The target is a putative cytotoxic translational repressor, the toxin of a toxin-antitoxin stability system from Actinomycetota.

Target sequence: MTFYIVVTRTAGRQLAERLSESAATACVEFLFGPLADEPHRVGAPLRAPFTGQWRARRGEYRVRYRIDDANGIVYVLDIDHRR

Starting nanobody, numbered sequentially along the chain: EVQLVESGGGLVQPGGSLRLSCAASGRLFSFLALAWYRQAPGKGRELVAGITTNGGTAYADSVKGRFTISRDNAKNTLYLQMNSLRPEDTAVYYCVAQFMIYDTIYLYREEDFLYWGQGTLVTVSS

Modelled complex:
């Protein structure tokens, strides 16, 4: 089952403004491919203070997201450079 | 930052045609769902037409059969062909974009679109 991906305003700006061209392209491909297909597998659940959220690590970036299993939606909350 | 620049607006007689273009800057165009919104004087903004990353289209009922949306990912350009124009089509037309969230444009709300052009005016008058 493929989840719908919702890119929040914050995450969308991060994609457009803060990542290199190659990293942003790879990130978008990850969001709308593996993340959409298997959100519980491609990342790990977070603990407090982000209980209920998830994080996936991909090369130069990491994605923090929330899963709405009932509606089949993944909300992409934050995309950050790994430093 | 994605920048969107509209062109092709102008004054046209009822029954006439115009083709709007929207040039996008940046490398993310092929990953964006795209749409045209319009705002008539004194009215709110309304969806005119939209197109998904894979070419699925949606149209407002008021423009179906008259308007055609298309995209050219190689040229980073969105188009709106407007035929059989009516005075009620008079508005500022905005090119808008957002990453693909849904498989149909009808599920997007105005606030879901992150990127907006400055608008191009279309006037349909005798």
């Amino acid at each position: 089952m493929t989840f719908y991906i919702v890119v929040t305003r914050t995450a969308g700006r991060q994609l457009a403004e803060r990542l290199s061209e190659s990293a942003a392209t790879a990130c978008v491909e990850f969001l709308f491919g593996p993340l959409a297909d298997e959100p519980h597998r491609v990342g790990a659940p977070l603990r407090a203070p982000f209980t209920g959220q998830w994080r996936a690590r991909r090369g130069e970036y990491r994605v923090r997201y929330r899963i709405d299993d009932a509606n089949g939606i993944v909300y992409v909350l934050d995309i950050d450079h790994r430093r | 930052e994605v920048q969107l620049v509209e062109s092709g607006g102008g004054l046209v007689q009822p029954g006439g045609s115009l083709r709007l273009s929207c040039a996008a800057s940046g490398r993310l165009f092929s990953f964006l769902a795209l749409a045209w919104y319009r705002q008539a004087p004194g009215k709110g903004r309304e969806l005119v037409a939209g197109i998904t990353t894979n070419g699925g289209t949606a149209y407002a009922d008021s423009v179906k059969g008259r308007f055609t949306i298309s995209r050219d990912n190689a040229k980073n350009t969105l188009y709106l062909q407007m035929n059989s124009l009516r005075p009620e089509d008079t508005a500022v037309y905005y090119c808008v974009a957002q990453f693909m969230i849904y498989d149909t444009i009808y599920l997007y709300r105005e606030e879901d679109f992150l990127y907006w052009g400055q608008g191009t005016l279309v006037t349909v008058s005798s």

All structures and binding changes here are a model's predictions, not measurements.

## Candidate 1

Mutating the nanobody's Leu28 to Glu, Met100 to Thr and Tyr115 to Met reduced predicted binding. Leu28 had grazed target Leu15, Ala16 and Ala24, a nonpolar patch probably ill suited to a charge. Met100 had brushed target Ile5 and Phe32, while Tyr115 had hydrogen-bonded to the backbone of target Gly12. The variant could not be placed reliably, and no single mutation can be blamed.

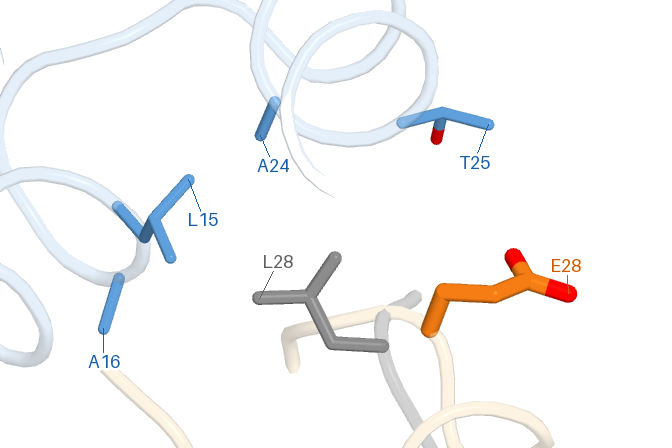
Leu28 to Glu, overlaid on the baseline pose near target Leu15, Ala16 and Ala24, with the old side chain gray, the new one orange and target residues blue. In every panel, a dashed line is a polar contact in that particular model; some don't hold up in repeat predictions, and the text doesn't count them.

## Candidate 2

Tyr102 to Leu left predicted binding essentially unchanged, and the baseline stayed. This CDR3 tyrosine had rested against target Tyr4. Its ring may have been dispensable there, though the leucine's position was uncertain.

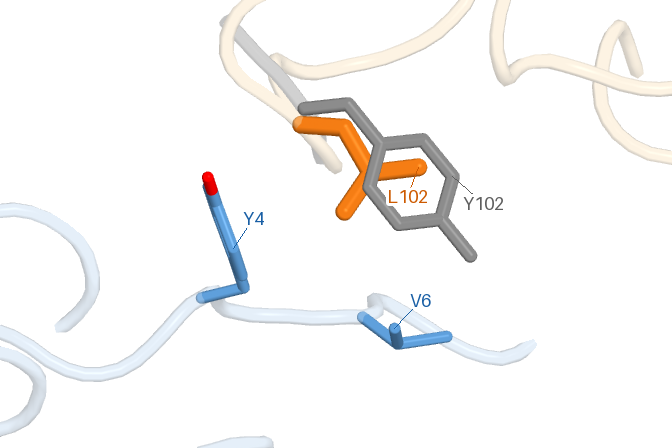
Tyr102 to Leu, overlaid on the baseline pose beside target Tyr4 and Val6.

## Candidate 3

Phe31 to Leu with Leu114 to Ala scored below the baseline. Phe31, in CDR1, had covered target Thr25, Val28 and Glu29 along a helix, and Leu114, in CDR3, had leaned on target Arg9. Both mutations removed nonpolar surface, a plausible cost, but no dependable complex emerged.

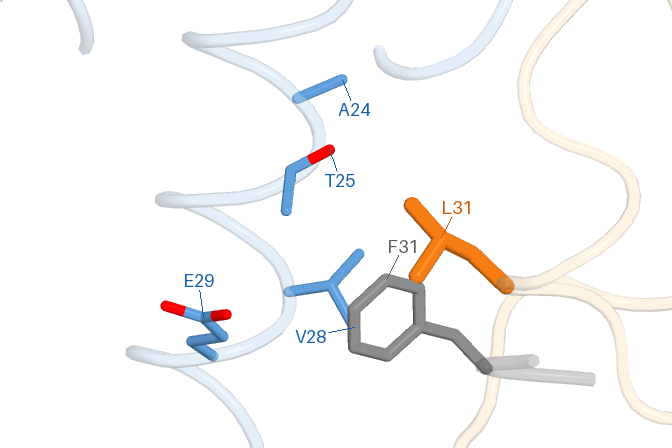
Phe31 to Leu beside target Thr25, Val28 and Glu29.

## Candidate 4

Predicted binding fell with Phe99 to Gln and Asp103 to Trp, both in CDR3. Phe99 had nestled against target Val7, Leu15 and Phe32, whereas Asp103 had hardly reached target Tyr4. The new contacts were unclear, but a polar amide would probably suit that hydrophobic patch poorly.

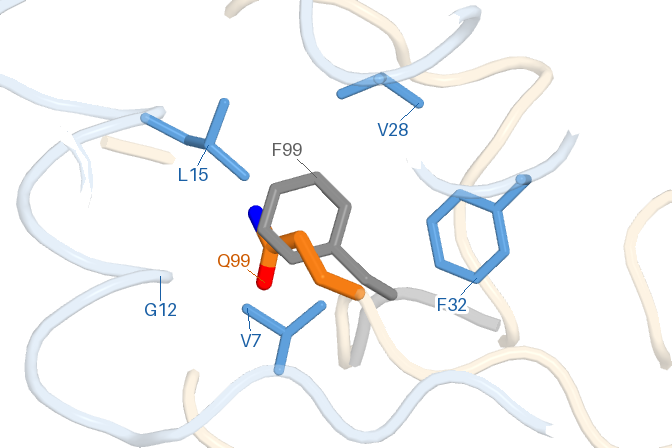
Phe99 to Gln, overlaid on the baseline pose near target Val7, Leu15 and Phe32.

## Candidate 5

Phe31 to Leu alone was predicted to weaken binding. Although the leucine's placement was unresolved, this suggests that the starting design relied on the broad ring against target Thr25, Val28 and Glu29.

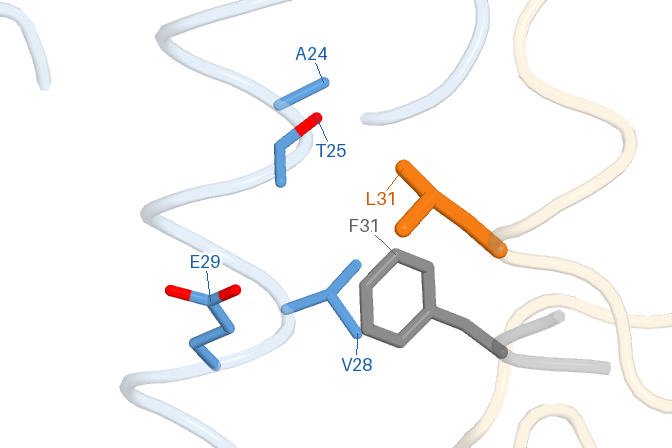
Phe31 to Leu with target Ala24, Thr25, Val28 and Glu29.

## Candidate 6

Together, Arg27 to Ser, Leu28 to Arg and Phe99 to Gly scored below the baseline. Arg27, in CDR1, had hydrogen-bonded to the backbone of target Leu19 and lain against target Glu21. With no trustworthy pose, serine's short reach, the charge at position 28 and the missing Phe99 ring all remained possible causes.

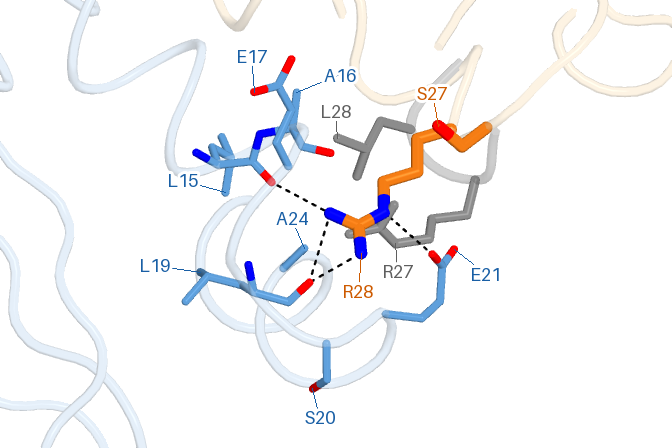
Leu28 to Arg and Arg27 to Ser near target Leu15, Ala16, Leu19 and Glu21.

## Candidate 7

Phe31 to Asn reduced predicted binding. The new geometry was uncertain, but a small polar side chain presumably could not replace the ring's packing on target Val28 and its neighbours.

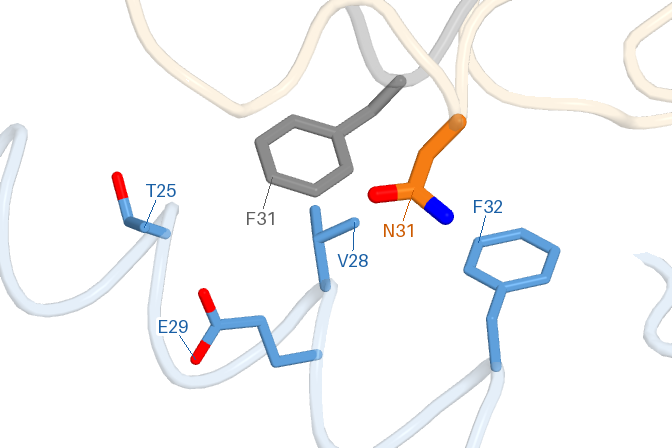
Phe31 to Asn beside target Thr25, Val28 and Glu29.

## Candidate 8

Phe99 to Leu scored below the baseline. Leucine kept the hydrophobic character but gave no reliable pose, suggesting that size or shape also mattered against target Val7, Leu15 and Phe32.

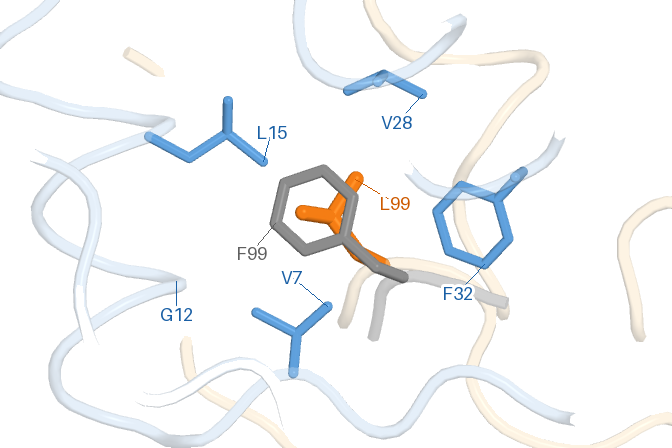
Phe99 to Leu among target Val7, Leu15 and Phe32.

## Candidate 9

Thr53 to Gly plus Phe99 to Tyr was predicted to weaken binding. Thr53, in CDR2, had made no consistent target contact. Burying a hydroxyl in Phe99's nonpolar site may have been costly, but the complex was unresolved and the glycine could also have contributed.

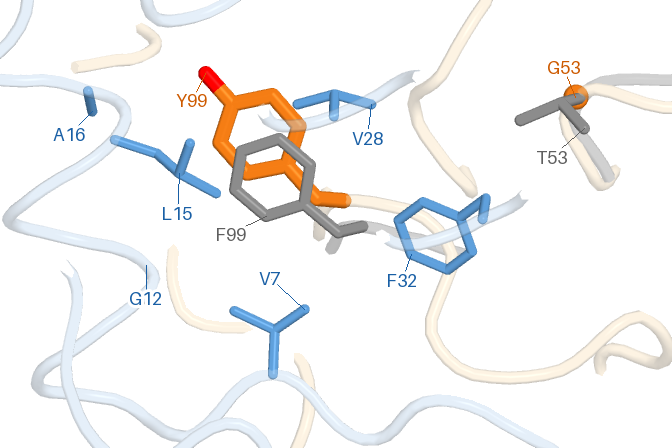
Phe99 to Tyr and Thr53 to Gly, overlaid on the baseline pose with target Val7, Leu15 and Phe32.

## Candidate 10

With Phe31 to Leu, Tyr102 to Asn and Leu114 to Asp, predicted binding dropped. The original residues had packed against the target's helix at Val28, its Tyr4 and its Arg9, respectively. Aspartate might have paired with that arginine, but no credible pose supported this.

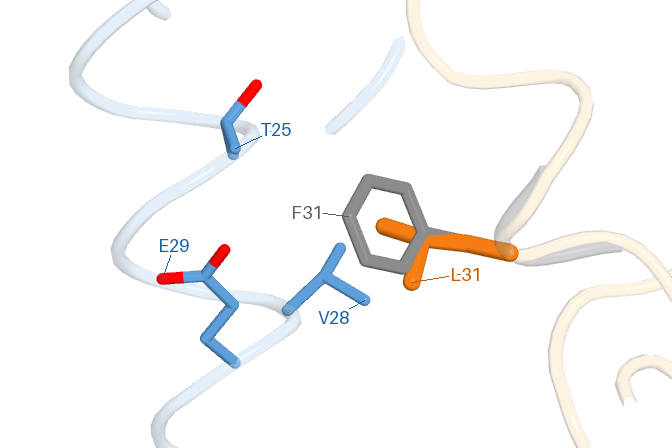
Phe31 to Leu, overlaid on the baseline pose beside target Thr25, Val28 and Glu29.

## Candidate 11

Phe31 to Leu, Gln98 to Lys and Ile101 to Gly scored far above the baseline and were carried forward. Leu31 kept the packing on target Thr25 and Val28 but not Glu29. Where Gln98 had skimmed target Val7, Lys98 hydrogen-bonded to target Tyr4. Ile101 had rested on target Val6, while Gly101 lay lightly by target Val28 and Phe32.

Other contacts shifted too. Nanobody Asp112 gained packing and a hydrogen bond with target Tyr4, which Tyr102 left. Leu28 replaced Arg27 against target Glu21, and Phe99 came off target Phe32. Since Leu31 alone had been unfavorable, the CDR3 mutations probably drove the gain by reseating the loop, though their roles cannot be separated.

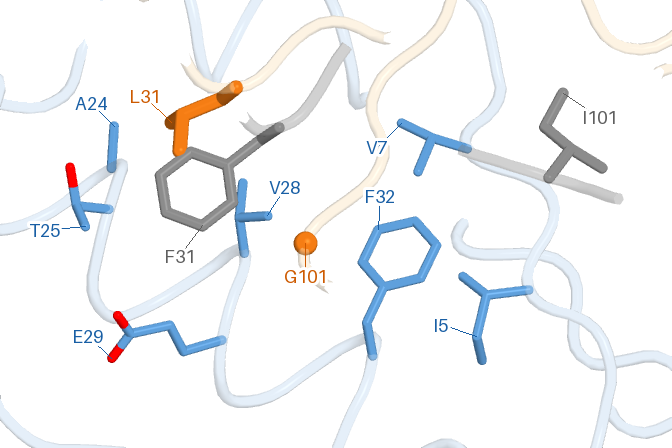
Phe31 to Leu and Ile101 to Gly with target Thr25, Val28, Glu29 and Phe32.

## Candidate 12

Tyr102 to Leu with Tyr115 to Leu reduced predicted binding. In this baseline, Tyr102 had packed against target Glu29, and Tyr115 had brushed target Arg9, Gly12 and Arg13. Neither leucine held a steady contact, perhaps for lack of reach, and nanobody Leu114 lost its packing on target Arg9.

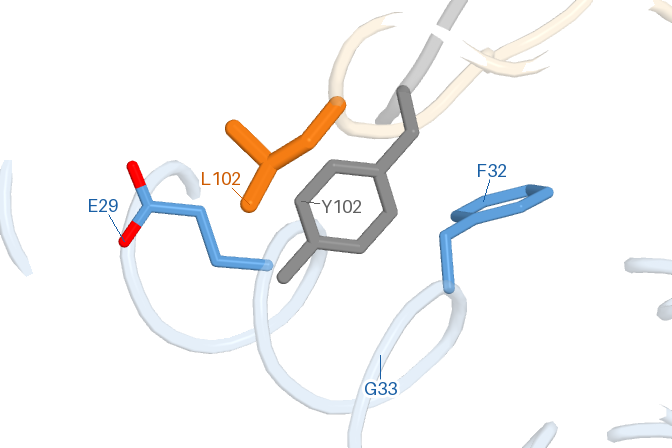
Tyr102 to Leu near target Glu29, Phe32 and Gly33.

## Candidate 13

Ser30 to Arg was predicted to strengthen binding and joined the baseline. The CDR1 serine had made no lasting contact. Arginine packed against target Glu21, formed a salt bridge with it and hydrogen-bonded to target Thr25, so its length and positive charge likely explain the gain.

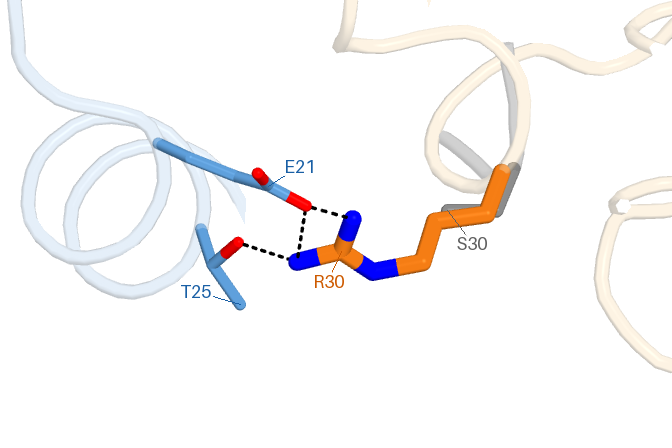
Ser30 to Arg with target Glu21 and Thr25.

## Candidate 14

Asp112 to Gln scored below the baseline. The aspartate's hydrogen bond and packing with target Tyr4 dwindled to a glancing contact, suggesting that the short carboxylate suited this tyrosine better. A new salt bridge between nanobody Glu1 and target Arg9 did not make up the difference.

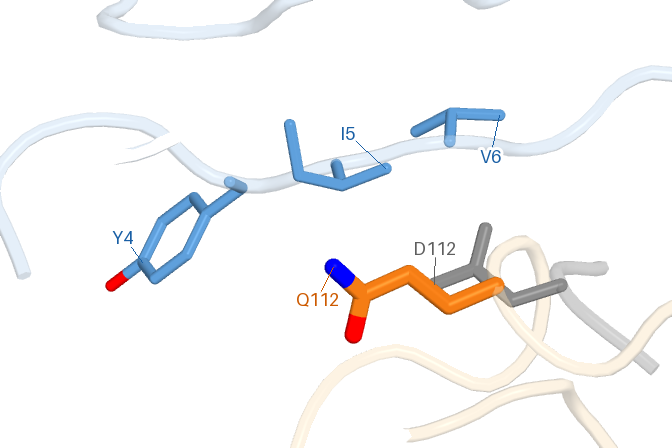
Asp112 to Gln beside target Tyr4, Ile5 and Val6.

## Candidate 15

Met100 to Gly and Ile105 to Ser greatly improved predicted binding, and both were kept. Their own contacts explain little: Gly100 only grazed target Val28 and Phe32, as methionine had, and Ser105 brushed target Tyr4 where isoleucine had made no steady contact.

Nearby, however, nanobody Tyr106 gained packing on target Ile5 and a hydrogen bond to its backbone. Phe99 picked up target Ala16, while Leu28 lost its packing on target Leu15 and Ala16. The smaller residues may have let CDR3 settle against the target strand, but neither was tested alone.

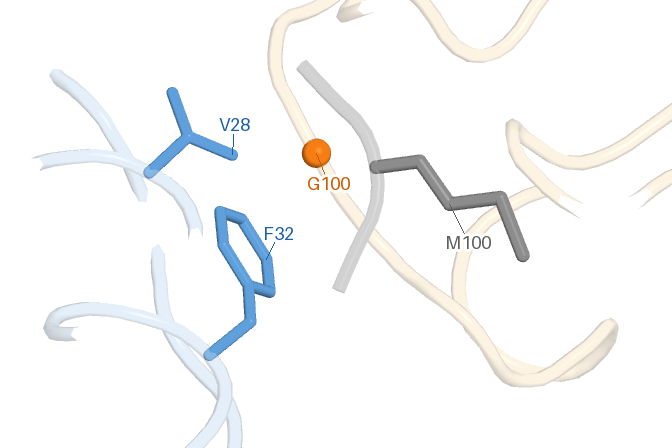
Met100 to Gly near target Val28 and Phe32.

## Candidate 16

Predicted binding declined with Arg27 to Gln, Leu114 to Ala and Tyr115 to His. Gln27 lost arginine's hydrogen bonds to the backbone of target Ala16 and Leu19. Ala114 still touched target Arg9, but lacked the backbone hydrogen bond to it and the packing on target Thr8. His115 lost tyrosine's light contacts, and Leu28 replaced Phe99 against target Ala16. Any of these changes could have contributed.

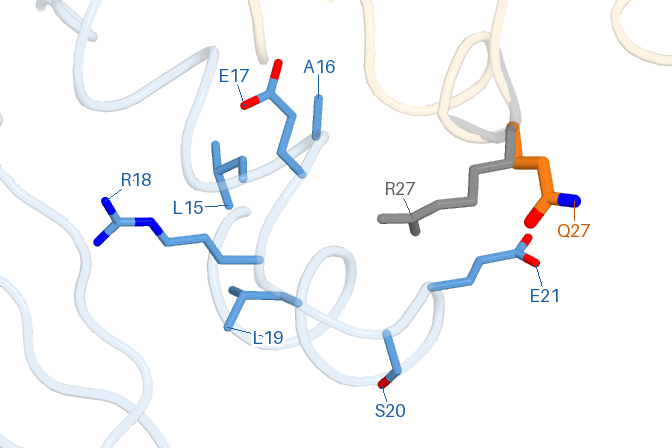
Arg27 to Gln near target Ala16, Leu19 and Glu21.

## Candidate 17

Arg27 to Met with Gly100 to Ile scored far below the baseline and gave no reliable complex. Methionine's side chain cannot donate arginine's hydrogen bonds to the backbone of target Ala16 and Leu19. Branched isoleucine may also have crowded or stiffened the loop near target Val28 and Phe32.

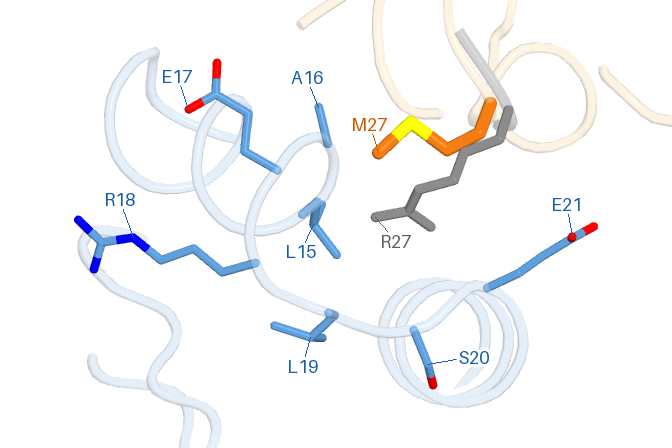
Arg27 to Met, overlaid on the baseline pose near target Ala16, Leu19 and Glu21.

## The final design

Candidate 15 ranked highest, with a confidently modelled interface and predicted binding far above the start. It carried Ser30 to Arg, Phe31 to Leu, Gln98 to Lys, Met100 to Gly, Ile101 to Gly and Ile105 to Ser.

Final sequence: EVQLVESGGGLVQPGGSLRLSCAASGRLFRLLALAWYRQAPGKGRELVAGITTNGGTAYADSVKGRFTISRDNAKNTLYLQMNSLRPEDTAVYYCVAKFGGYDTSYLYREEDFLYWGQGTLVTVSS

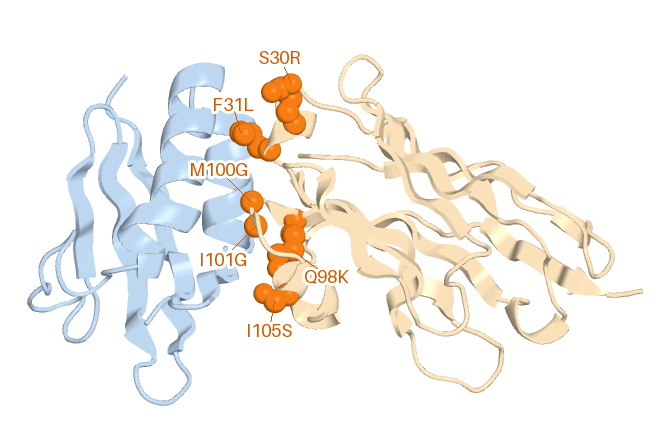
The final complex, with the target pale blue, the nanobody pale orange and side chains that differ from the start as orange spheres.

Along the target's helices, the predictions favored Phe99 against target Gly12, Leu15 and Ala16, with Leu28 and Leu31 around target Ala24. Leu31 was favorable only in designs that also carried the CDR3 mutations. Long hydrogen-bond donors completed this face: Arg27 for the target backbone and Arg30 for target Glu21, although the latter contact was not evident in the final model.

Along the target's strand, they favored Lys98 and Asp112 as hydrogen-bond partners for target Tyr4, with Tyr106 and Arg109 packed against it. Tyr102 and Tyr106 supplied aromatic surface for target Phe32, and Leu114 covered target Thr8 and Arg9.

Overall, the predictions favored small residues at nanobody positions 100, 101 and 105, probably to let their neighbours reach the target. They argued against replacing Phe99 or Asp112 and, less firmly because those mutations came in groups, against charging position 28, shrinking Leu114, replacing Arg27 or Tyr115, or putting a branched side chain at position 100.